Student: How does a nanobody grip a site where a few hydrophobic side chains lie among many charged and polar ones, all costly to strip of water? The target is a helix-turn-helix domain protein from Clostridium.

Target sequence: MVVNRDVIRTLLKENQWSQNELANRVGVSRVTISRILNNKRGAGRKVIGGLIRTFPNQGVSTLFIDIYKNKEEVL

Starting nanobody: EVQLVESGGGVVQPGGSLRLSCAASGFTFSKRIMYWYRQAAGIERELIASILPSGRGFYVDSVKGRFTISRDNSENTMYLQMNSLRAEDTGLYYCAKLRPIGSGSGSGGSPSNYWGQGTLVTVSS

Structure prediction before any mutation:
Amino acid sequence: MVVNRDVIRTLLKENQWSQNELANRVGVSRVTISRILNNKRGAGRKVIGGLIRTFPNQGVSTLFIDIYKNKEEVL
Amino acid sequence: EVQLVESGGGVVQPGGSLRLSCAASGFTFSKRIMYWYRQAAGIERELIASILPSGRGFYVDSVKGRFTISRDNSENTMYLQMNSLRAEDTGLYYCAKLRPIGSGSGSGGSPSNYWGQGTLVTVSS
């Protein structure tokens, strides 16, 4: 999964959070958050799970660019 | 207080088009992610699209390529252009302003999710 970086930046603004505050809630370092927000690379499982837990109302299709859904096995 | 009012629903034939509107007030619309949900009979509401303050939209797979979300921040209005409508698109369509955090933090965001009353879309053959 790849993080929708613009969505995350917007959520930080809506909550008036720093990247450090997000890092604390996700359970990773501030450097990890900075790299994710400035890099097009995919996020690790800890970051993905932490973002879903931190922003449960936003939905996976909002938080992530999710090509994995094209392989959805349940109808 | 926050108010969301949907309009533009109606009855159309399969393959038809409708454009929904969501008029927003009571908050800084231009700074918020906004959402369209729909609810078919007997099913929980499902997210179908979301839109950033910038106007960039995101969609669930079932509507990609057929629906386009947009917004006019100067008019505090969000839109959903629905093309190539199918019978399974029938339902009550809601716009939403959702909490930007789930765990009840005191960080200045709205403490509640807000929904409009919904606008009905019926796609019938």
């Amino acid at each position: 999964m790849v993080v929708n970086r613009d969505v995350i930046r917007t959520l930080l603004k809506e909550n008036q959070w720093s990247q450090n505050e997000l890092a604390n809630r996700v359970g990773v370092s501030r450097v990890t958050i900075s790299r994710i927000l400035n890099n097009k690379r995919g996020a690790g499982r800890k970051v993905i799970g932490g973002l879903i837990r931190t922003f449960p109302n936003q939905g996976v299709s909002t938080l992530f660019i999710d090509i994995y859904k094209n392989k959805e096995e349940v109808l | 207080e926050v108010q969301l009012v949907e309009s533009g629903g109606g009855v159309v034939q399969p393959g038809g088009s409708l454009r929904l509107s969501c008029a927003a007030s009571g908050f800084t619309f231009s700074k918020r992610i906004m959402y369209w949900y729909r609810q078919a009979a007997g099913i929980e509401r499902e997210l179908i699209a979301s839109i950033l303050p910038s106007g960039r939209g995101f969609y669930v797979d079932s509507v990609k390529g057929r629906f386009t979300i947009s917004r006019d921040n100067s008019e505090n209005t969000m839109y959903l252009q629905m093309n190539s409508l199918r019978a399974e698109d029938t339902g009550l369509y809601y716009c939403a302003k959702l909490r930007p955090i789930g765990s009840g933090s005191g960080s200045g965001g709205s403490p509640s999710n807000y929904w409009g009353q919904g606008t009905l879309v019926t796609v019938s053959s």

Tutor: Every structure and binding effect here is computed, not measured. Numbering is sequential along each chain, with no antibody scheme. Initially, CDR1 and CDR2 cover the target helix from Asp6 to Glu14, while CDR3 meets target loop residues Asn15, Trp17, Asn57 and Gln58.

Student: With R32K+P53T in the binder, is binding tightened or loosened?

Tutor: Loosened, by the look of the prediction. Originally, CDR1's Arg32 rests against target Glu14 and CDR2's Pro53 against target Thr10. The mutant cannot be placed reliably, so contacts cannot explain the loss. The starting design remains the baseline.

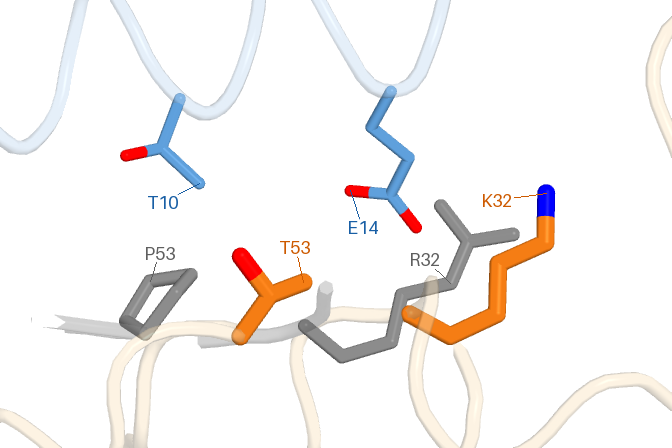
R32K+P53T beside target Thr10 and Glu14, with old side chains gray, new ones orange and target residues blue. Only one of the repeated predictions is pictured each time, with dashes for its possible hydrogen bonds; the discussion ignores those that don't recur across predictions.

Student: Is P53R+I101V enhancing, neutral or detrimental for affinity?

Tutor: Detrimental, as modelled. It alters both the proline against target Thr10 and CDR3's Ile101 against target Trp17. No dependable binding arrangement emerges, and either mutation could be responsible.

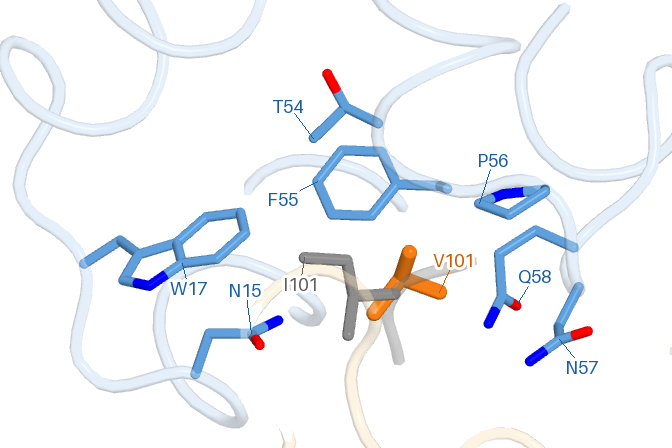
I101V near target Asn15, Trp17 and Phe55.

Student: Should I prioritize R32K alone?

Tutor: No particular reason; predicted binding is about unchanged. Lysine, also long and positive, lies against target Glu14 as arginine does. That points to P53T in the first mutant's loss, perhaps because proline's rigid ring shapes CDR2.

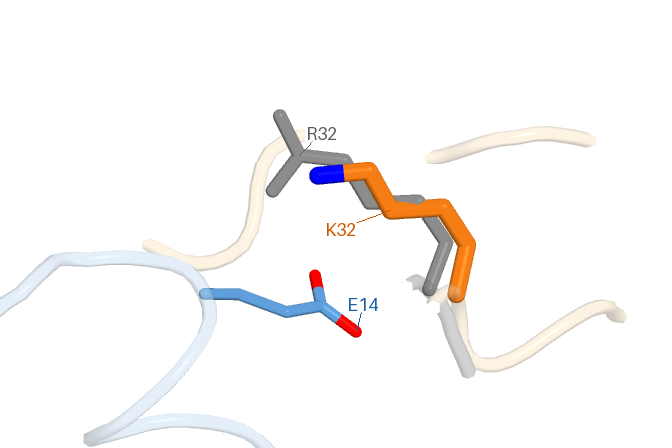
R32K beside target Glu14.

Student: What would you expect R32G to do to binding strength?

Tutor: Probably nothing, according to the prediction. Glycine hardly reaches target Glu14, and binder Ile33 loses its backbone hydrogen bond to that residue. Binder Lys97 gains a salt bridge to the same glutamate, which may compensate.

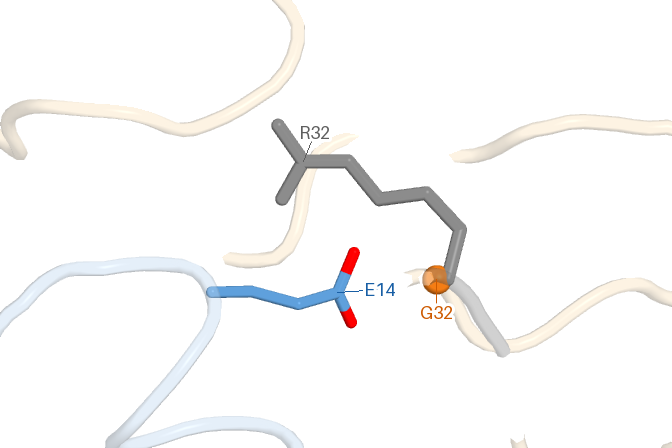
R32G beside target Glu14.

Student: Does the K31S mutant bind more tightly than the baseline?

Tutor: No, about as tightly in the model. Both residues only graze the target from CDR1, which may explain the tolerance, although binder Pro100 loses a backbone hydrogen bond to target Asn15. The starting design stays.

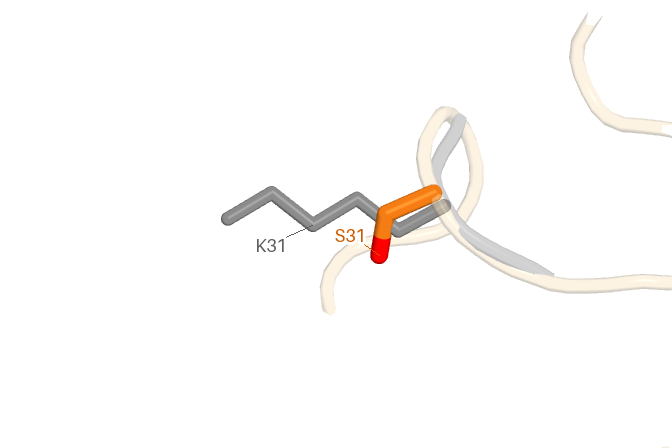
K31S, with no target residue close enough to draw.

Student: Does I33L+F58Y tighten or loosen binding?

Tutor: It is predicted to tighten it, and both mutations enter the baseline. In CDR1, Leu33 keeps isoleucine's contacts with target Thr10, Leu11 and Glu14 and also reaches Val7. In CDR2, Tyr58 keeps phenylalanine's packing and adds a hydrogen bond to target Asn4. Either gain might outweigh the lost salt bridge between binder Arg56 and target Asp6.

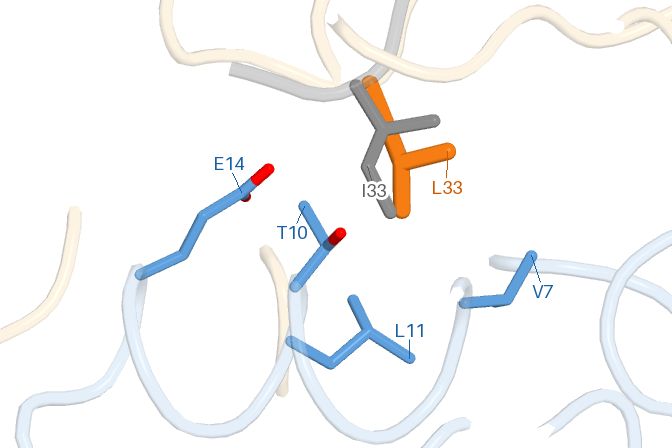
I33L among target Val7, Thr10, Leu11 and Glu14.

Student: How would you classify the effect of L33D+Y35N?

Tutor: Strongly detrimental to predicted affinity, leaving no trustworthy pose. In the baseline, binder Leu33 covers a largely hydrophobic patch, and binder Tyr35 packs against and hydrogen-bonds to target Gln58. Burying aspartate's charge is probably costly, and asparagine may be too short to replace tyrosine.

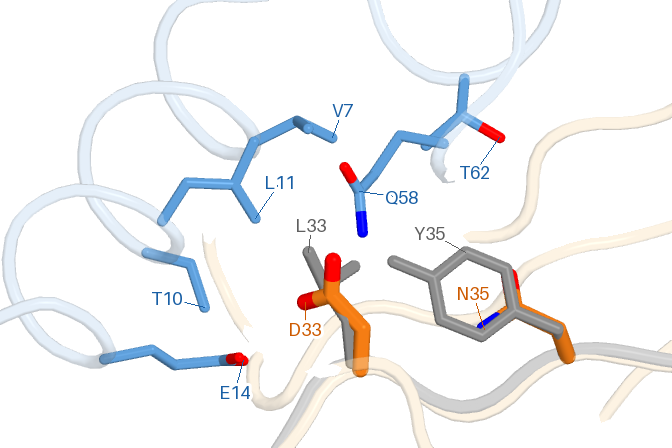
L33D+Y35N laid onto the earlier pose, near target Val7, Leu11 and Gln58.

Student: Does N113F deserve priority?

Tutor: Yes; predicted binding rises, and it joins the baseline. This CDR3 asparagine only brushes target Asn57, whereas phenylalanine's broad ring packs against it. The pose also shifts: binder Leu98 moves from target Asn57 to Glu14, and binder Arg99 loses backbone hydrogen bonds to target Asn57 and Gln58. Binder Ile101 and Gly102 gain backbone bonds to target Asn15 and Trp17, so the benefit may extend beyond the ring.

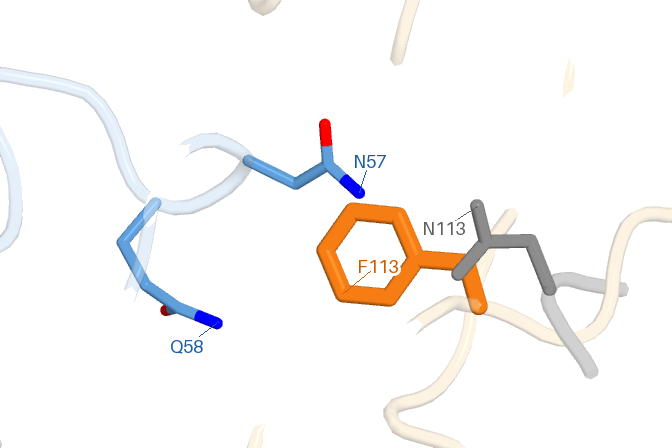
N113F beside target Asn57 and Gln58.

Student: What should L98K+F113V do to binding, if anything?

Tutor: Probably weaken it, the prediction says. Binder residue 98 leaves target Glu14 to hydrogen-bond with the backbone of target Asn57, which the smaller Val113 scarcely reaches. The pose shifts, and binder Tyr37, Gly102 and Gly104 lose hydrogen bonds. The new contacts apparently do not repay those losses.

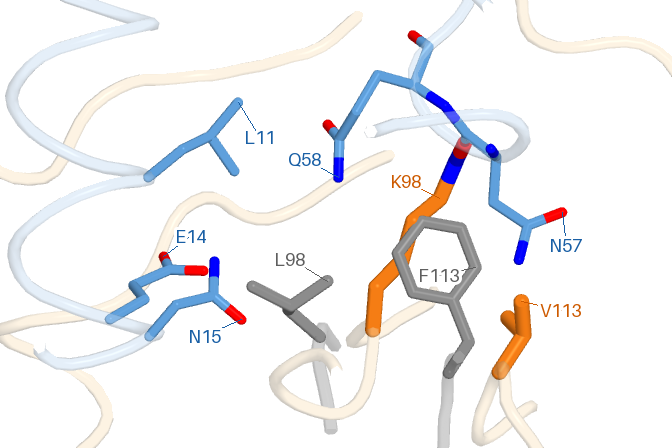
L98K+F113V near target Glu14, Asn57 and Gln58.

Student: Does I101T give tighter binding than the baseline?

Tutor: No, computed binding is much the same. Threonine keeps the backbone hydrogen bond to target Asn15 and exchanges packing against target Trp17 for a hydrogen bond, seemingly an even trade. Isoleucine stays.

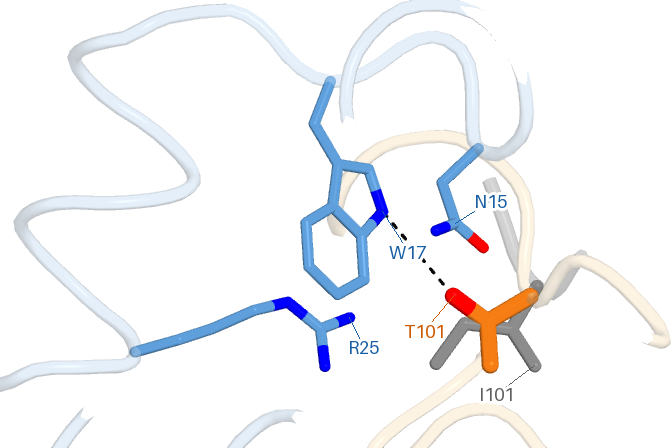
I101T near target Asn15, Trp17 and Arg25.

Student: With S103P, is binding tightened or loosened?

Tutor: Tightened, going by the model, so it is carried forward. This CDR3 serine lies against target Trp17 and Glu21; proline lies against Gln16 and Trp17. Its ring offers nonpolar surface and may stiffen a glycine-rich loop, reducing the cost of ordering it.

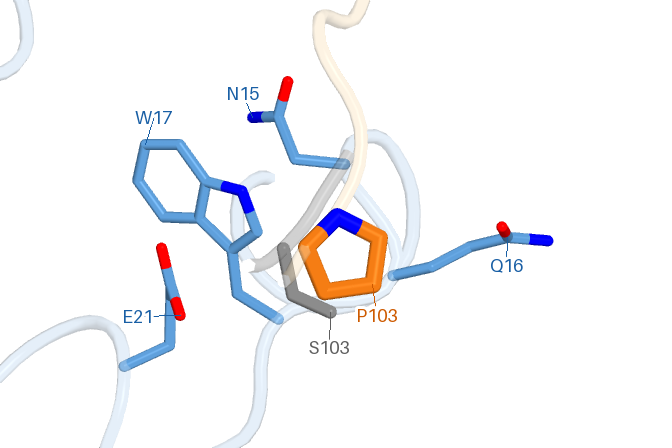
S103P near target Gln16, Trp17 and Glu21.

Student: Is I101V+F113N enhancing, neutral or detrimental?

Tutor: Detrimental, by prediction. Binder Val101 still meets target Trp17, but its backbone bond switches from target Asn15 to Asn57, which binder Asn113 only skims. The pose shifts, and binder Leu98 and Arg99 recover their earlier contacts. This resembles N113F in reverse, though valine may contribute.

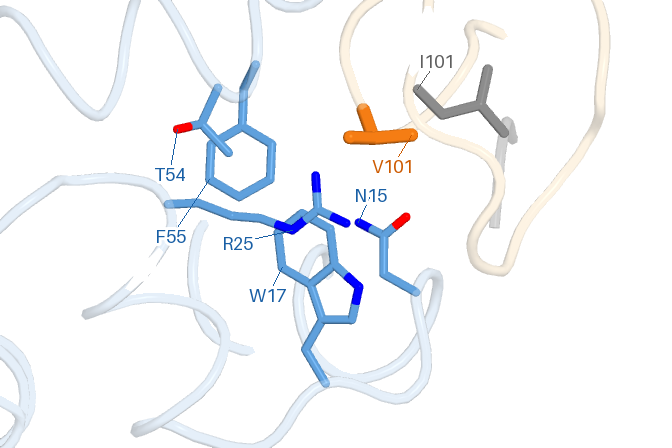
I101V near target Asn15, Trp17 and Phe55, with the old binder laid onto the new pose.

Student: Should I prioritize G104A+P111G?

Tutor: No, deprioritize it; predicted binding falls sharply. CDR3's Pro111 nestles against target Trp17 and Phe55, and proline rings suit aromatic faces. Glycine offers only a backbone hydrogen bond to target Asn57. Binder residue 104 loses its faint touch on target Glu21, and binder Ser50, Leu98 and Pro100 lose packing. Removing proline is a plausible cause, but it is not isolated.

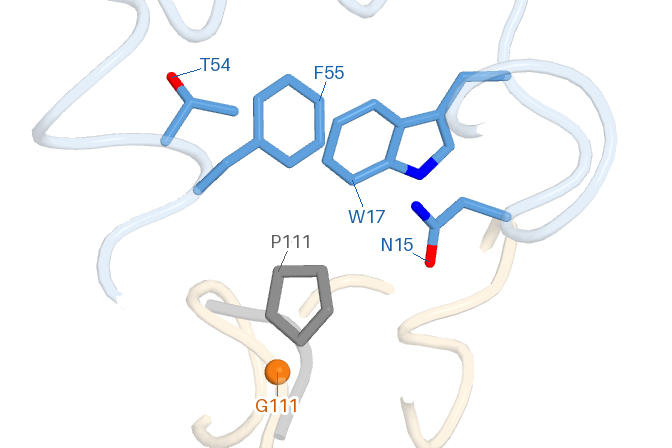
P111G near target Trp17 and Phe55.

Student: What do you expect from L33I+G109K?

Tutor: Probably no change in modelled binding, and neither is kept. Binder Ile33 makes the same contacts as leucine here, including target Val7. CDR3's Lys109 makes a backbone hydrogen bond to target Arg25, which glycine only grazes in this comparison. Isoleucine's adequacy hints that F58Y drives the earlier paired gain, without proving it.

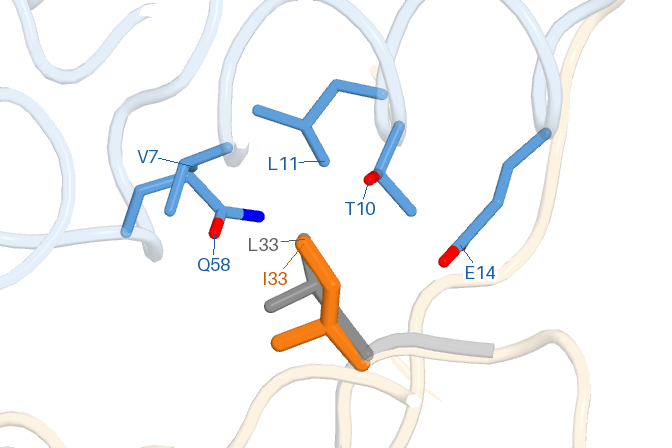
L33I among target Val7, Thr10, Leu11 and Glu14.

Student: Does R32K+S110V bind more tightly than the baseline?

Tutor: Yes, more tightly as computed, and both are kept. The partners are unchanged: target Glu14 for binder residue 32, and target Pro56 for CDR3 residue 110. Valine may suit proline's nonpolar ring better than serine does. R32K alone is neutral, which supports that reading, although in an earlier background.

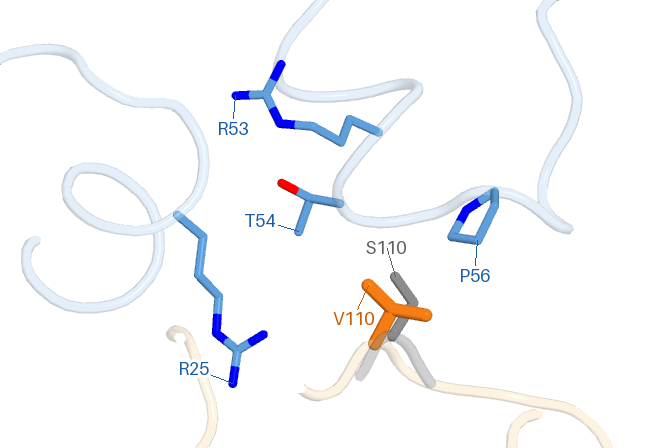
S110V near target Arg53, Thr54 and Pro56.

Student: Does P100N tighten or loosen binding?

Tutor: It loosens it greatly, by the look of the model. CDR3's Pro100 rests against target Asn15. Asparagine keeps that contact and adds packing and a hydrogen bond to target Glu14, while binder Leu98 loses its hold there. The contacts hardly explain so large a drop; proline may be maintaining the loop's shape.

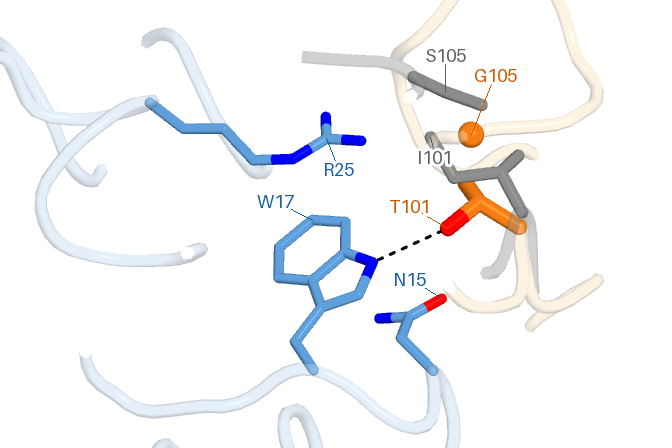
I101T+S105G near target Asn15, Trp17 and Arg25.

Student: How would you classify I101T+S105G?

Tutor: Neutral for predicted affinity, so the baseline stands. Binder Thr101 retains isoleucine's contacts and adds a hydrogen bond to target Trp17, while binder residue 105 remains at the fringe of target Glu21 and Arg25. Binder Gly102 gains a backbone bond to target Asn15, perhaps offsetting binder Pro103's lost packing against target Trp17.

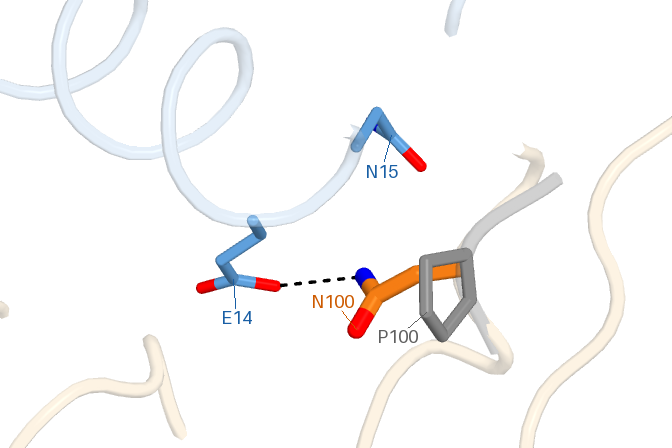
P100N beside target Glu14 and Asn15.

Student: Should I prioritize F113Y?

Tutor: No; predicted binding falls. Tyrosine still lies against target Asn57 and adds a hydrogen bond to target Gln58, so the contacts do not explain the loss. Removing water from its hydroxyl may cost more than the bond returns.

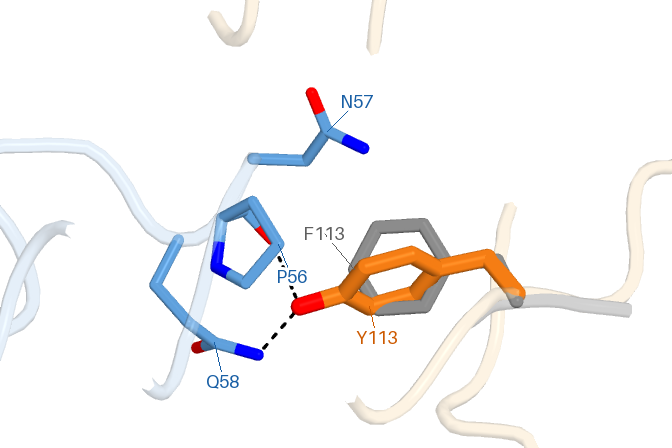
F113Y near target Pro56, Asn57 and Gln58.

Student: Which design is best overall?

Tutor: The one carrying R32K+I33L+F58Y+S103P+S110V+N113F, predicted to bind far better than the start, with a confidently modelled interface.

Final sequence: EVQLVESGGGVVQPGGSLRLSCAASGFTFSKKLMYWYRQAAGIERELIASILPSGRGYYVDSVKGRFTISRDNSENTMYLQMNSLRAEDTGLYYCAKLRPIGPGSGSGGVPSFYWGQGTLVTVSS

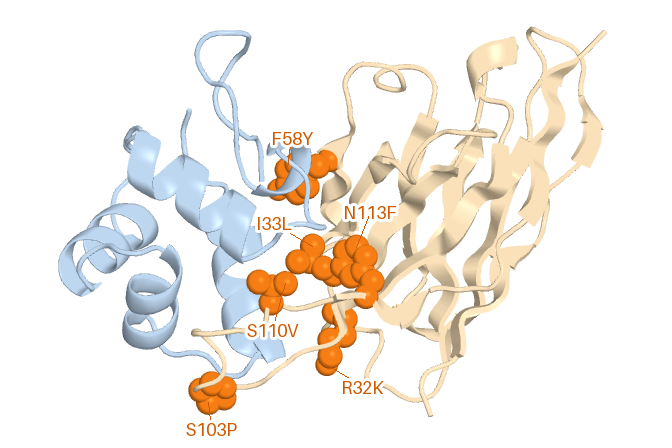
The final complex, with the target pale blue, the binder pale orange and side chains that differ from the start as orange spheres.

Student: What does this target want from a binder?

Tutor: The predictions favor leucine or isoleucine at binder position 33 over target Val7, Thr10 and Leu11, flanked by binder Tyr35 and Tyr58 hydrogen-bonding to target Gln58 and Asn4. In CDR3, they favor phenylalanine at 113 against target Asn57, probably valine at 110 against target Pro56, and prolines at 100, 103 and probably 111 around target Asn15, Gln16, Trp17 and Phe55. Binder positions 31 and 32 are tolerant, and 101 accepts isoleucine or threonine.

They disfavor asparagine at binder position 100 and tyrosine or asparagine at 113. Paired mutants also caution against replacing binder Pro53 or Pro111, or putting charge on the hydrophobic patch. An extra hydrogen bond alone is no reason to expect tighter binding here.